Side-chain replacements in a minibinder against a Rhodobacterales cAMP-binding protein

A tyrosine in the C-terminal helical region marks the site on the target, a cAMP-binding protein from Rhodobacterales. The same region presents a tryptophan, an arginine and a run of aliphatic side chains to a 67-residue minibinder.

Target sequence: MLITFSAGDFVYKAQDKPDGAFLIHTGVVEVLSNTGFLLGTLNKGEIFGEIGELLSERRSVSARAKTNCTLMHIEAITLEKKLDECDAALKGILRSLALRLQSADRNYEELWNELQIYKSIKPND

Starting binder sequence: SSGLTKEEVKLIVKSMVKRALPPNGKLKKEAIKSEEFKLIIKDLKKIEKLLNFDDDFSVDSLIKEVN

Folding the sequences together gives this model.
Amino acid sequence: MLITFSAGDFVYKAQDKPDGAFLIHTGVVEVLSNTGFLLGTLNKGEIFGEIGELLSERRSVSARAKTNCTLMHIEAITLEKKLDECDAALKGILRSLALRLQSADRNYEELWNELQIYKSIKPND
Amino acid sequence: SSGLTKEEVKLIVKSMVKRALPPNGKLKKEAIKSEEFKLIIKDLKKIEKLLNFDDDFSVDSLIKEVN
């Protein structure tokens, strides 16, 4: 099912209860930390929102339309069924990757913040 | 009618790897060399063995695309 969002709209916000995943049909989506830090962007053909379904957790990040977007919504029940029918070893590794992605997001924001503090104390000549 | 297809796993994995790295720049280069990213690579190679991905989608080629 295709759903449209206007530039600036949130597809979902950090801490929302997960409601499936999204595949980008057109447009650009921004991924933001819970403090609003830009973690990255996603383009046509890329998927997001799967982490919460893999981990059975609330959204760890926000997703915001940077441009007008059309997204294919992959319903939670459909994704849950596919994960339940999935080979257990594969599901376990995908969950491990999801945890590593969350850690990588936190590490990136922390490192960026540390670099900004360093620049404010010792500006480049 | 059956779990995740090979193509669906490729899609999820490609998106995860792209999102695990900072946007372009020196922070991305540092992240690619990190112990944390090496663990991601190890998990990806386990998936590659489980699903026998074709040559067009290998862990090594994916790393080159996101680099």
């Amino acid at each position: 099912m295709l759903i449209t969002f206007s530039a600036g709209d949130f597809v979902y916000k950090a801490q929302d209860k997960p409601d499936g995943a999204f595949l980008i049909h057109t447009g650009v989506v921004e991924v933001l930390s819970n403090t609003g830090f830009l973690l990255g962007t996603l383009n046509k053909g890329e998927i997001f929102g799967e982490i919460g379904e893999l981990l059975s957790e609330r959204r760890s990040v926000s997703a915001r339309a940077k441009t007008n977007c059309t997204l294919m919504h992959i319903e939670a029940i459909t994704l849950e069924k596919k994960l339940d029918e999935c080979d257990a070893a594969l599901k376990g590794i995908l969950r491990s990757l999801a945890l590593r992605l969350q850690s990588a997001d936190r590490n990136y924001e922390e490192l960026w913040n540390e670099l900004q503090i360093y620049k404010s104390i010792k500006p480049n000549d | 009618s059956s779990g995740l297809t090979k193509e669906e796993v490729k899609l999820i994995v490609k998106s995860m790897v792209k999102r695990a790295l900072p946007p372009n720049g020196k922070l991305k280069k540092e992240a690619i060399k990190s112990e944390e990213f090496k663990l991601i690579i190890k998990d990806l190679k386990k998936i590659e063995k489980l699903l026998n991905f074709d040559d067009d989608f290998s862990v090594d080629s994916l790393i080159k695309e996101v680099n």

Initially, binder helix 1 meets target Glu46, Ile47 and Lys82, helix 2 lies against target Tyr108, and helix 3 follows the target from Ala89 to Arg100. All structures and binding effects described here come from computation rather than measurement. Each mutant is built on the current lead, beginning with the starting design.

1. With M16S/A20L/L44F, predicted binding comes out far weaker than for the current lead. Binder Met16 packs against target Leu97 and Ala98, whereas serine only grazes target Glu50 and Leu101. Binder Leu20 gains packing on target Leu101, and Phe44 still meets target Leu97. Lost hydrophobic bulk at position 16 may be responsible, as may crowding at the other sites.

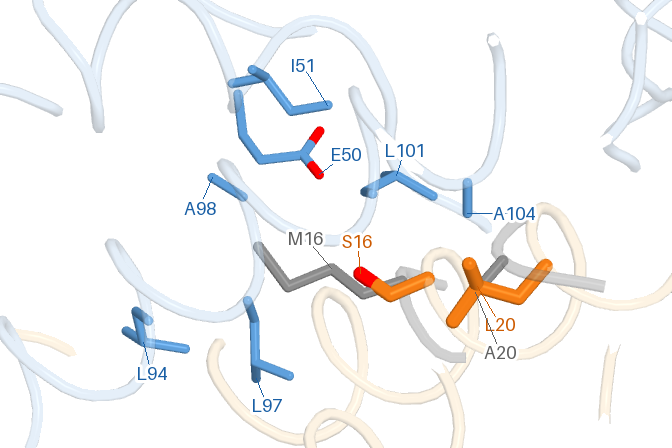
M16S and A20L near target Leu97, Ala98 and Leu101, with old side chains gray, new ones orange and target residues blue. Only one of the repeated predictions is pictured each time, with dashes for its possible hydrogen bonds; the text counts only contacts that most of the models share.

2. For L11T/I40V/D43L, the computed verdict is strongly destabilizing for binding. Binder Thr11 and Val40 keep their predecessors' partners, but Leu43 cannot reproduce the aspartate's hydrogen bond to target Ser96 or its salt bridge to target Arg100. That loss is the likeliest cause, despite a new bridge from binder Glu36 to the same arginine.

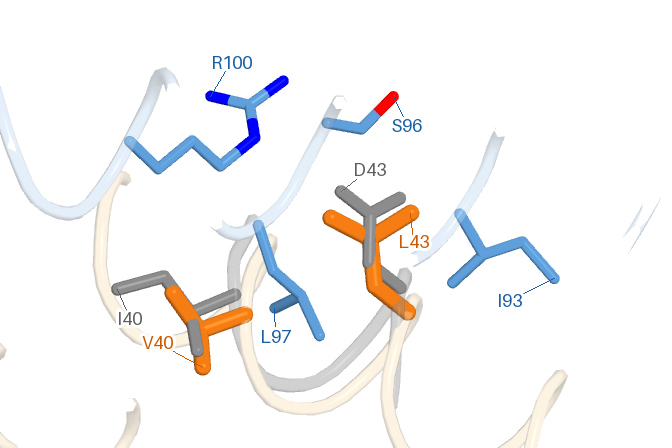
D43L and I40V with target Ile93, Ser96, Leu97 and Arg100.

3. The bottom line on E8Q/K18Y/R19S is much poorer predicted binding. The replacements remove the charges that pair binder Glu8 with target Lys82 and binder Lys18 with target Glu46, along with the arginine that rests on target Leu42 and Leu101. The mutant cannot be placed reliably on the target, so its new contacts are unknown.

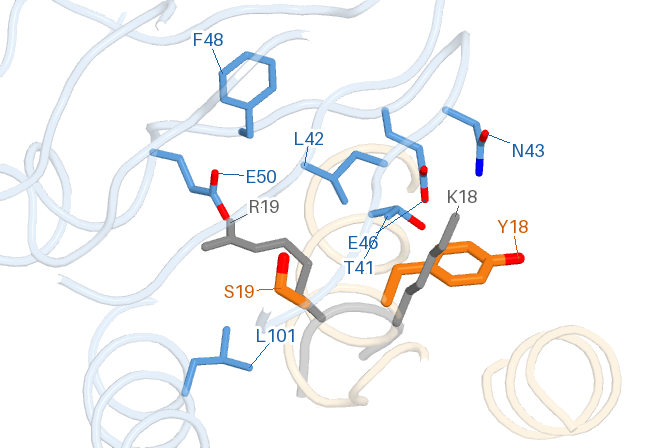
R19S and K18Y with target Leu42, Glu46 and Leu101.

4. L11F/K18H: predicted binding holds steady versus the current lead. Binder His18 exchanges the salt bridge to target Glu46 for a hydrogen bond, while Phe11 shifts from target Ile47 to target Leu23. A hydrogen-bonding partner may therefore be enough for this glutamate.

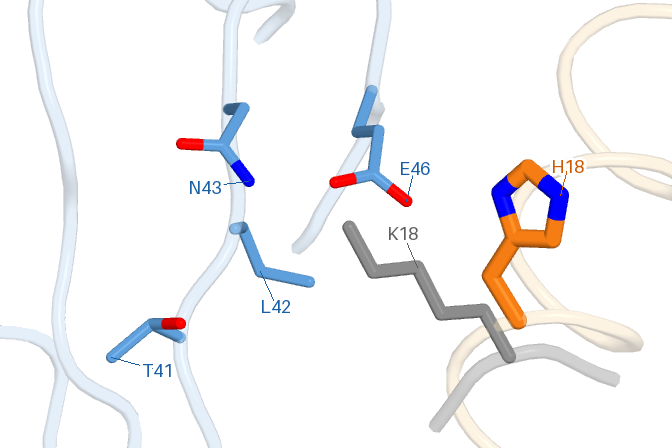
K18H beside target Thr41, Leu42, Asn43 and Glu46.

5. With S2H/L39M, modelled binding comes out about equal to that of the current lead. Binder His2 settles against target Glu85, which serine hardly reaches, without evident benefit. Binder Met39 lies along target Arg100 just as leucine does.

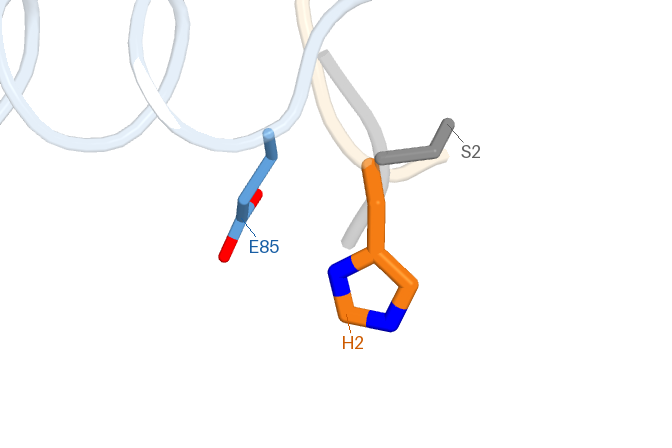
S2H next to target Glu85.

6. The mutant L39E/I40F/K46F is computed to be neutral for binding. Binder Phe40 retains packing on target Leu97 and Arg100, and Phe46 on target Ile93, while binder Glu39 makes only marginal contact with the arginine. This face appears to accommodate aromatic rings without offering them new partners.

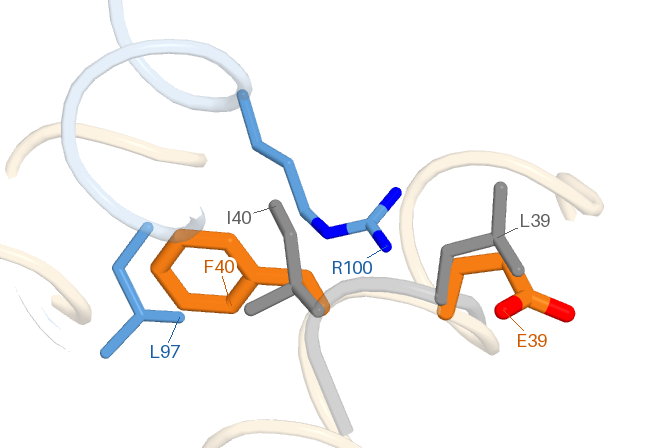
I40F and L39E with target Leu97 and Arg100.

7. The net result of K18D/I47L/L50M is poorer predicted binding. Binder Asp18 puts a negative charge beside target Glu46, plausibly turning attraction into repulsion. Altered packing may also contribute: binder Leu47 loses target Leu90 and binder Ile40 loses target Leu97, although Met50 adds contact with target Ile93.

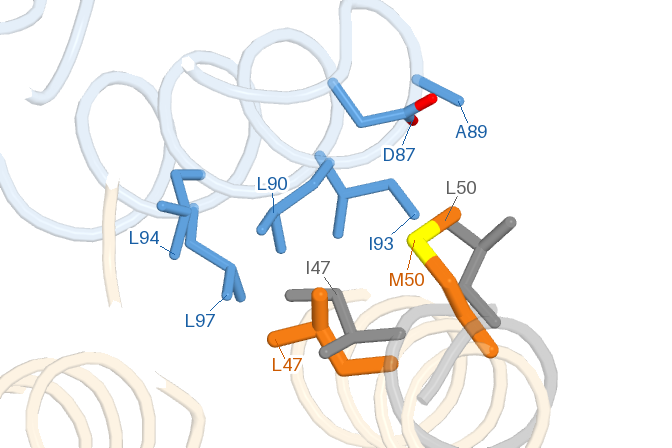
L50M and I47L with target Ala89, Leu90, Ile93 and Leu97.

8. P23M/L27M/L39Y: computed binding stays level with the current lead. Binder Met23 trades packing on target Tyr108 for target Leu38, Leu39 and Gly40, and its backbone and that of binder Asn24 hydrogen-bond to the tyrosine. Binder Met27 gives up target Leu115, while Tyr39 stays on target Arg100. Gains and losses may cancel.

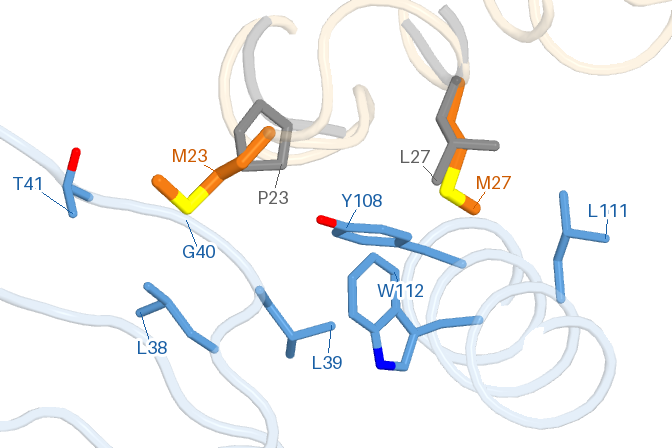
L27M and P23M with target Leu38, Leu39, Tyr108 and Trp112.

9. With S2K/L39E, predicted binding is about the same as for the current lead. Binder Lys2, like serine, only brushes target Glu85. Binder Glu39 now forms a salt bridge with target Arg100, which may add little because binder Asp43 already pairs with that charge.

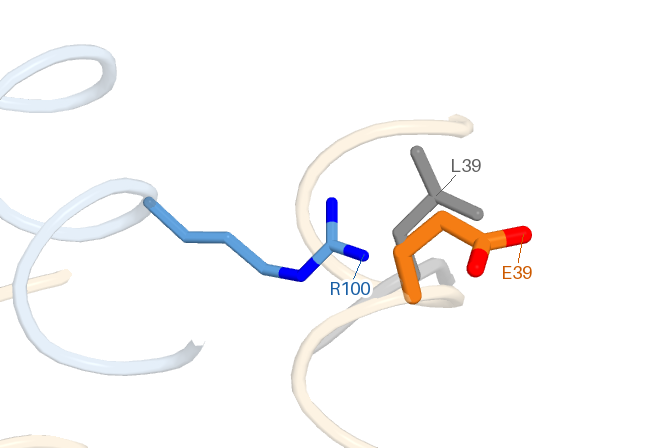
L39E beside target Arg100.

10. For M16F/L51M, the computed verdict is stabilizing for binding, and this mutant replaces the starting design as the current lead. Binder Phe16 packs against target Glu50, Leu97 and Leu101, where methionine meets Leu97 and Ala98. Binder Met51 keeps target Leu90. Elsewhere, binder Pro23 gains target Leu39 and binder Arg19 loses target Leu101. The ring probably fills this largely hydrophobic patch better, although neither replacement is tested alone.

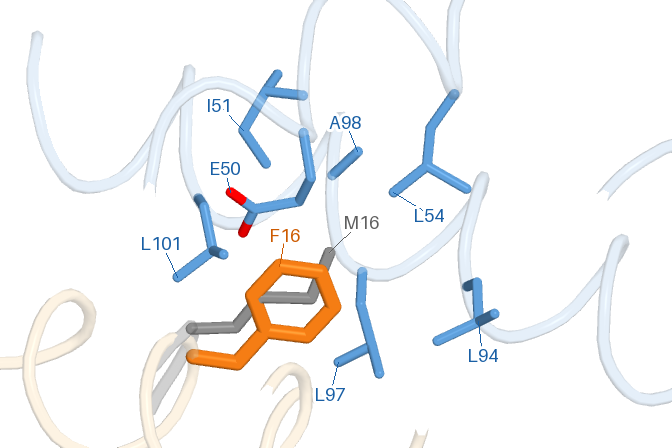
M16F among target Glu50, Leu54, Leu97, Ala98 and Leu101.

11. The bottom line on G3A/K26E/E36D is improved predicted binding, so all three replacements join the current lead. Binder Ala3 packs against target Glu85 and Cys86, which glycine scarcely reaches. Binder Glu26 forms a salt bridge with target Lys119, where lysine has no lasting partner. The shorter binder Asp36 keeps hydrogen bonds to target Ser103 and Asn107, loses the one to the target Ala104 backbone, and adds packing on target Tyr108. The individual contributions cannot be separated.

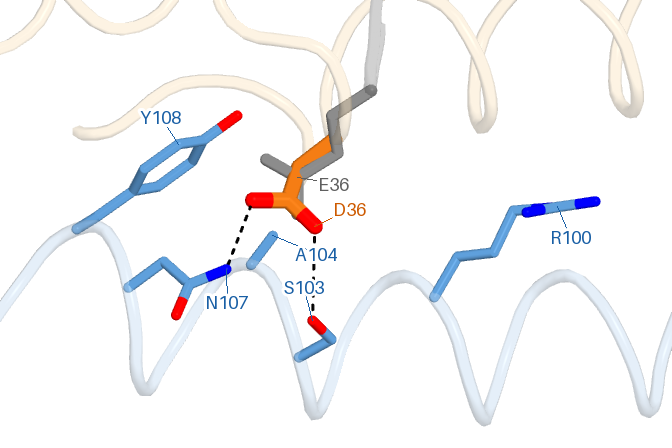
E36D with target Ser103, Ala104, Asn107 and Tyr108.

12. L27Y/A31L: predicted binding deteriorates versus the current lead. Binder Tyr27 exchanges target Phe37 for Leu115, and binder Leu31 reaches target Leu111 as well as Tyr108. Farther away, binder Lys18 loses its hydrogen bond to the target Thr41 backbone, and binder Phe16 moves from target Ala98 to Glu50. The bulkier pair may displace helix 1.

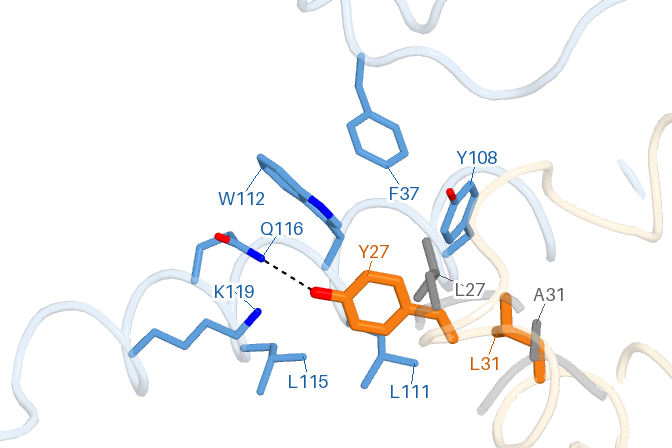
L27Y and A31L with target Phe37, Tyr108, Leu111 and Leu115.

13. With L4F/I12T/A20W, modelled binding comes out far weaker than for the current lead. Binder Phe4 adds target Leu83, and Thr12 remains as peripheral as isoleucine. Binder Trp20 packs against target Leu97, Arg100 and Leu101 but lacks the alanine's backbone hydrogen bond to target Tyr108. Binder Lys18 and Pro23 also lose contacts, suggesting that the large ring wedges this segment away.

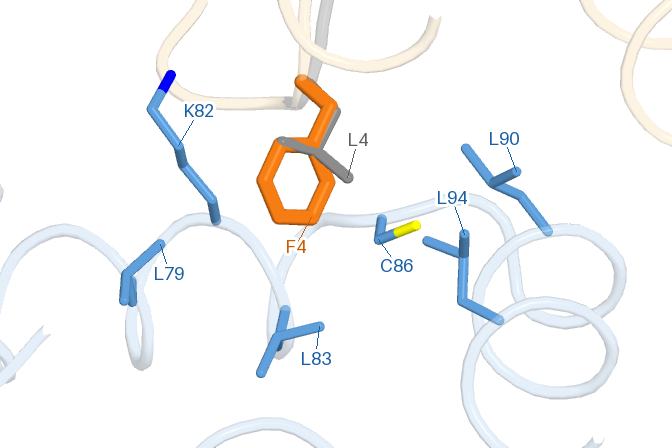
L4F among target Lys82, Leu83 and Cys86.

14. The mutant P23A/L44M is computed to be destabilizing for binding. Binder Ala23 makes a backbone hydrogen bond with target Leu39 but forfeits the proline's packing across target Leu38, Leu39 and Gly40. Binder Met44 stays on target Leu97, while binder Asp36 loses its bond to target Ser103. Reduced packing by the loop is one plausible cause.

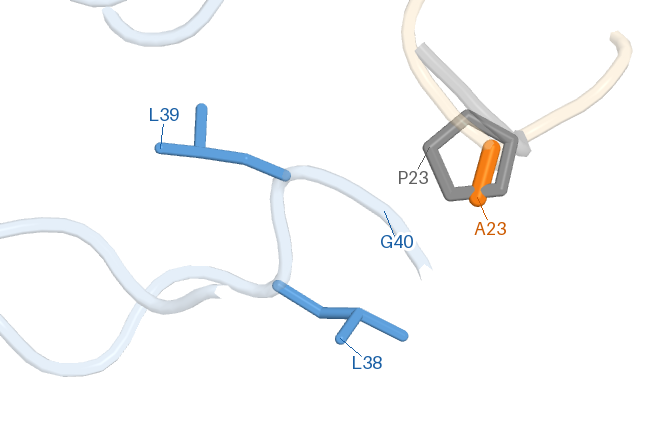
P23A beside target Leu38, Leu39 and Gly40.

15. The net result of E8W/V9W/P23F is much poorer predicted binding. Both tryptophans find additional hydrophobic partners, but binder Trp8 gives up the salt bridge to target Lys82, and binder Ser2 and Ala3 lose their hold on target Glu85. Binder Phe23 merely skims target Leu39. The rings may be too large for these positions.

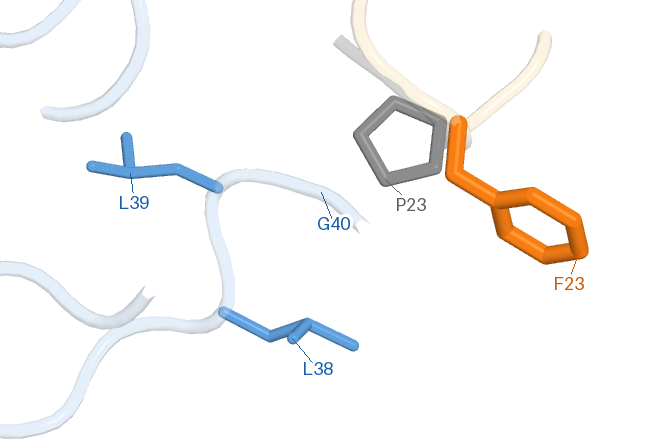
P23F beside target Leu38, Leu39 and Gly40.

16. A20M/P23R/E30Q: computed binding declines relative to the current lead. Binder Met20 loses the backbone hydrogen bond to target Tyr108, and binder Arg23 gains such a bond but leaves target Leu39. Binder Gln30 lacks the glutamate's packing on target Leu111, and the bridge from binder Glu26 to target Lys119 disappears. The loop and helix 2 seem less well seated.

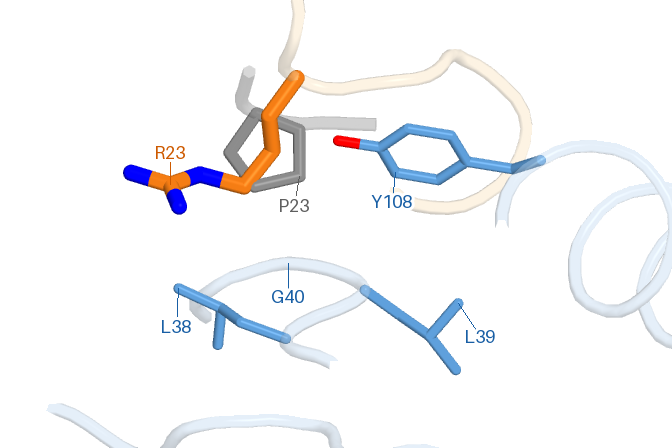
P23R with target Leu38, Leu39, Gly40 and Tyr108.

17. With I12L/E26Y, predicted binding comes out about equal to that of the current lead, which is retained. Binder Leu12 packs more fully, against target Ile47, Glu50 and Leu94. Binder Tyr26 trades the salt bridge to target Lys119 for packing on target Leu115. Either the bridge is dispensable or the new packing offsets its loss.

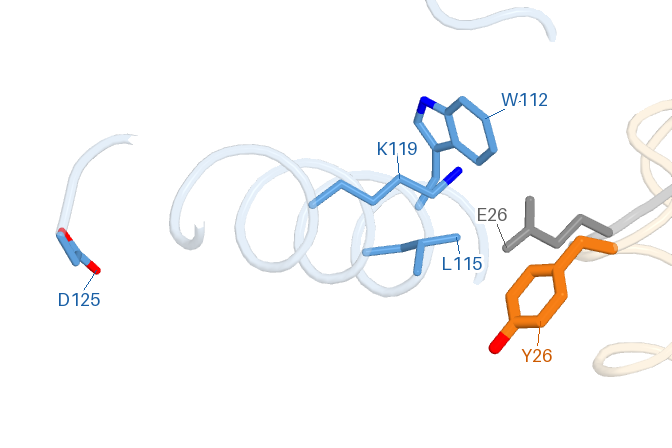
E26Y with target Trp112, Leu115 and Lys119.

The best design overall is mutant 11, which carries G3A/M16F/K26E/E36D/L51M. It is predicted to bind far better than the starting design, with a confidently modelled interface.

Final binder sequence: SSALTKEEVKLIVKSFVKRALPPNGELKKEAIKSEDFKLIIKDLKKIEKLMNFDDDFSVDSLIKEVN

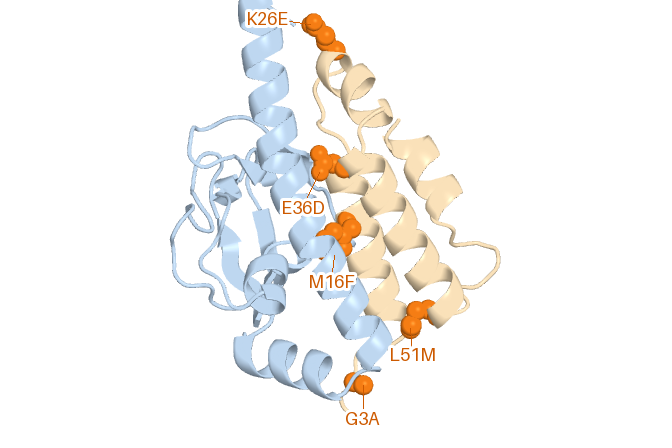
The final complex, with the target pale blue, the binder pale orange and side chains that differ from the start as orange spheres.

The predictions favor a hydrophobic center bordered by matched polar groups. Binder Phe16 sits among target Leu54, Leu97, Ala98 and Leu101, while binder Ile40, Leu44, Ile47, Leu50 and Met51 cover the neighboring nonpolar stripe. Around them, the favored binder residues are acidic at position 8 for target Lys82, at 43 for target Ser96 and Arg100, and at 36 for target Ser103 and Asn107. Binder position 18 suits lysine or histidine opposite target Glu46. Near target Tyr108 and Leu39, the binder fares best with alanine at 20 and 31, proline or methionine at 23, and leucine or methionine at 27. Binder Ala3 and Glu26 extend the interface at either end, although tyrosine also serves at 26, and positions 2 and 39 accept varied chemistry.

Because replacements always come in groups, the cautions are inferences. The predictions argue against a small polar residue at binder position 16, an acid at 18, removal of the charges at 8 and 43, added bulk at 20, and large rings at 8, 9, 23 or 27.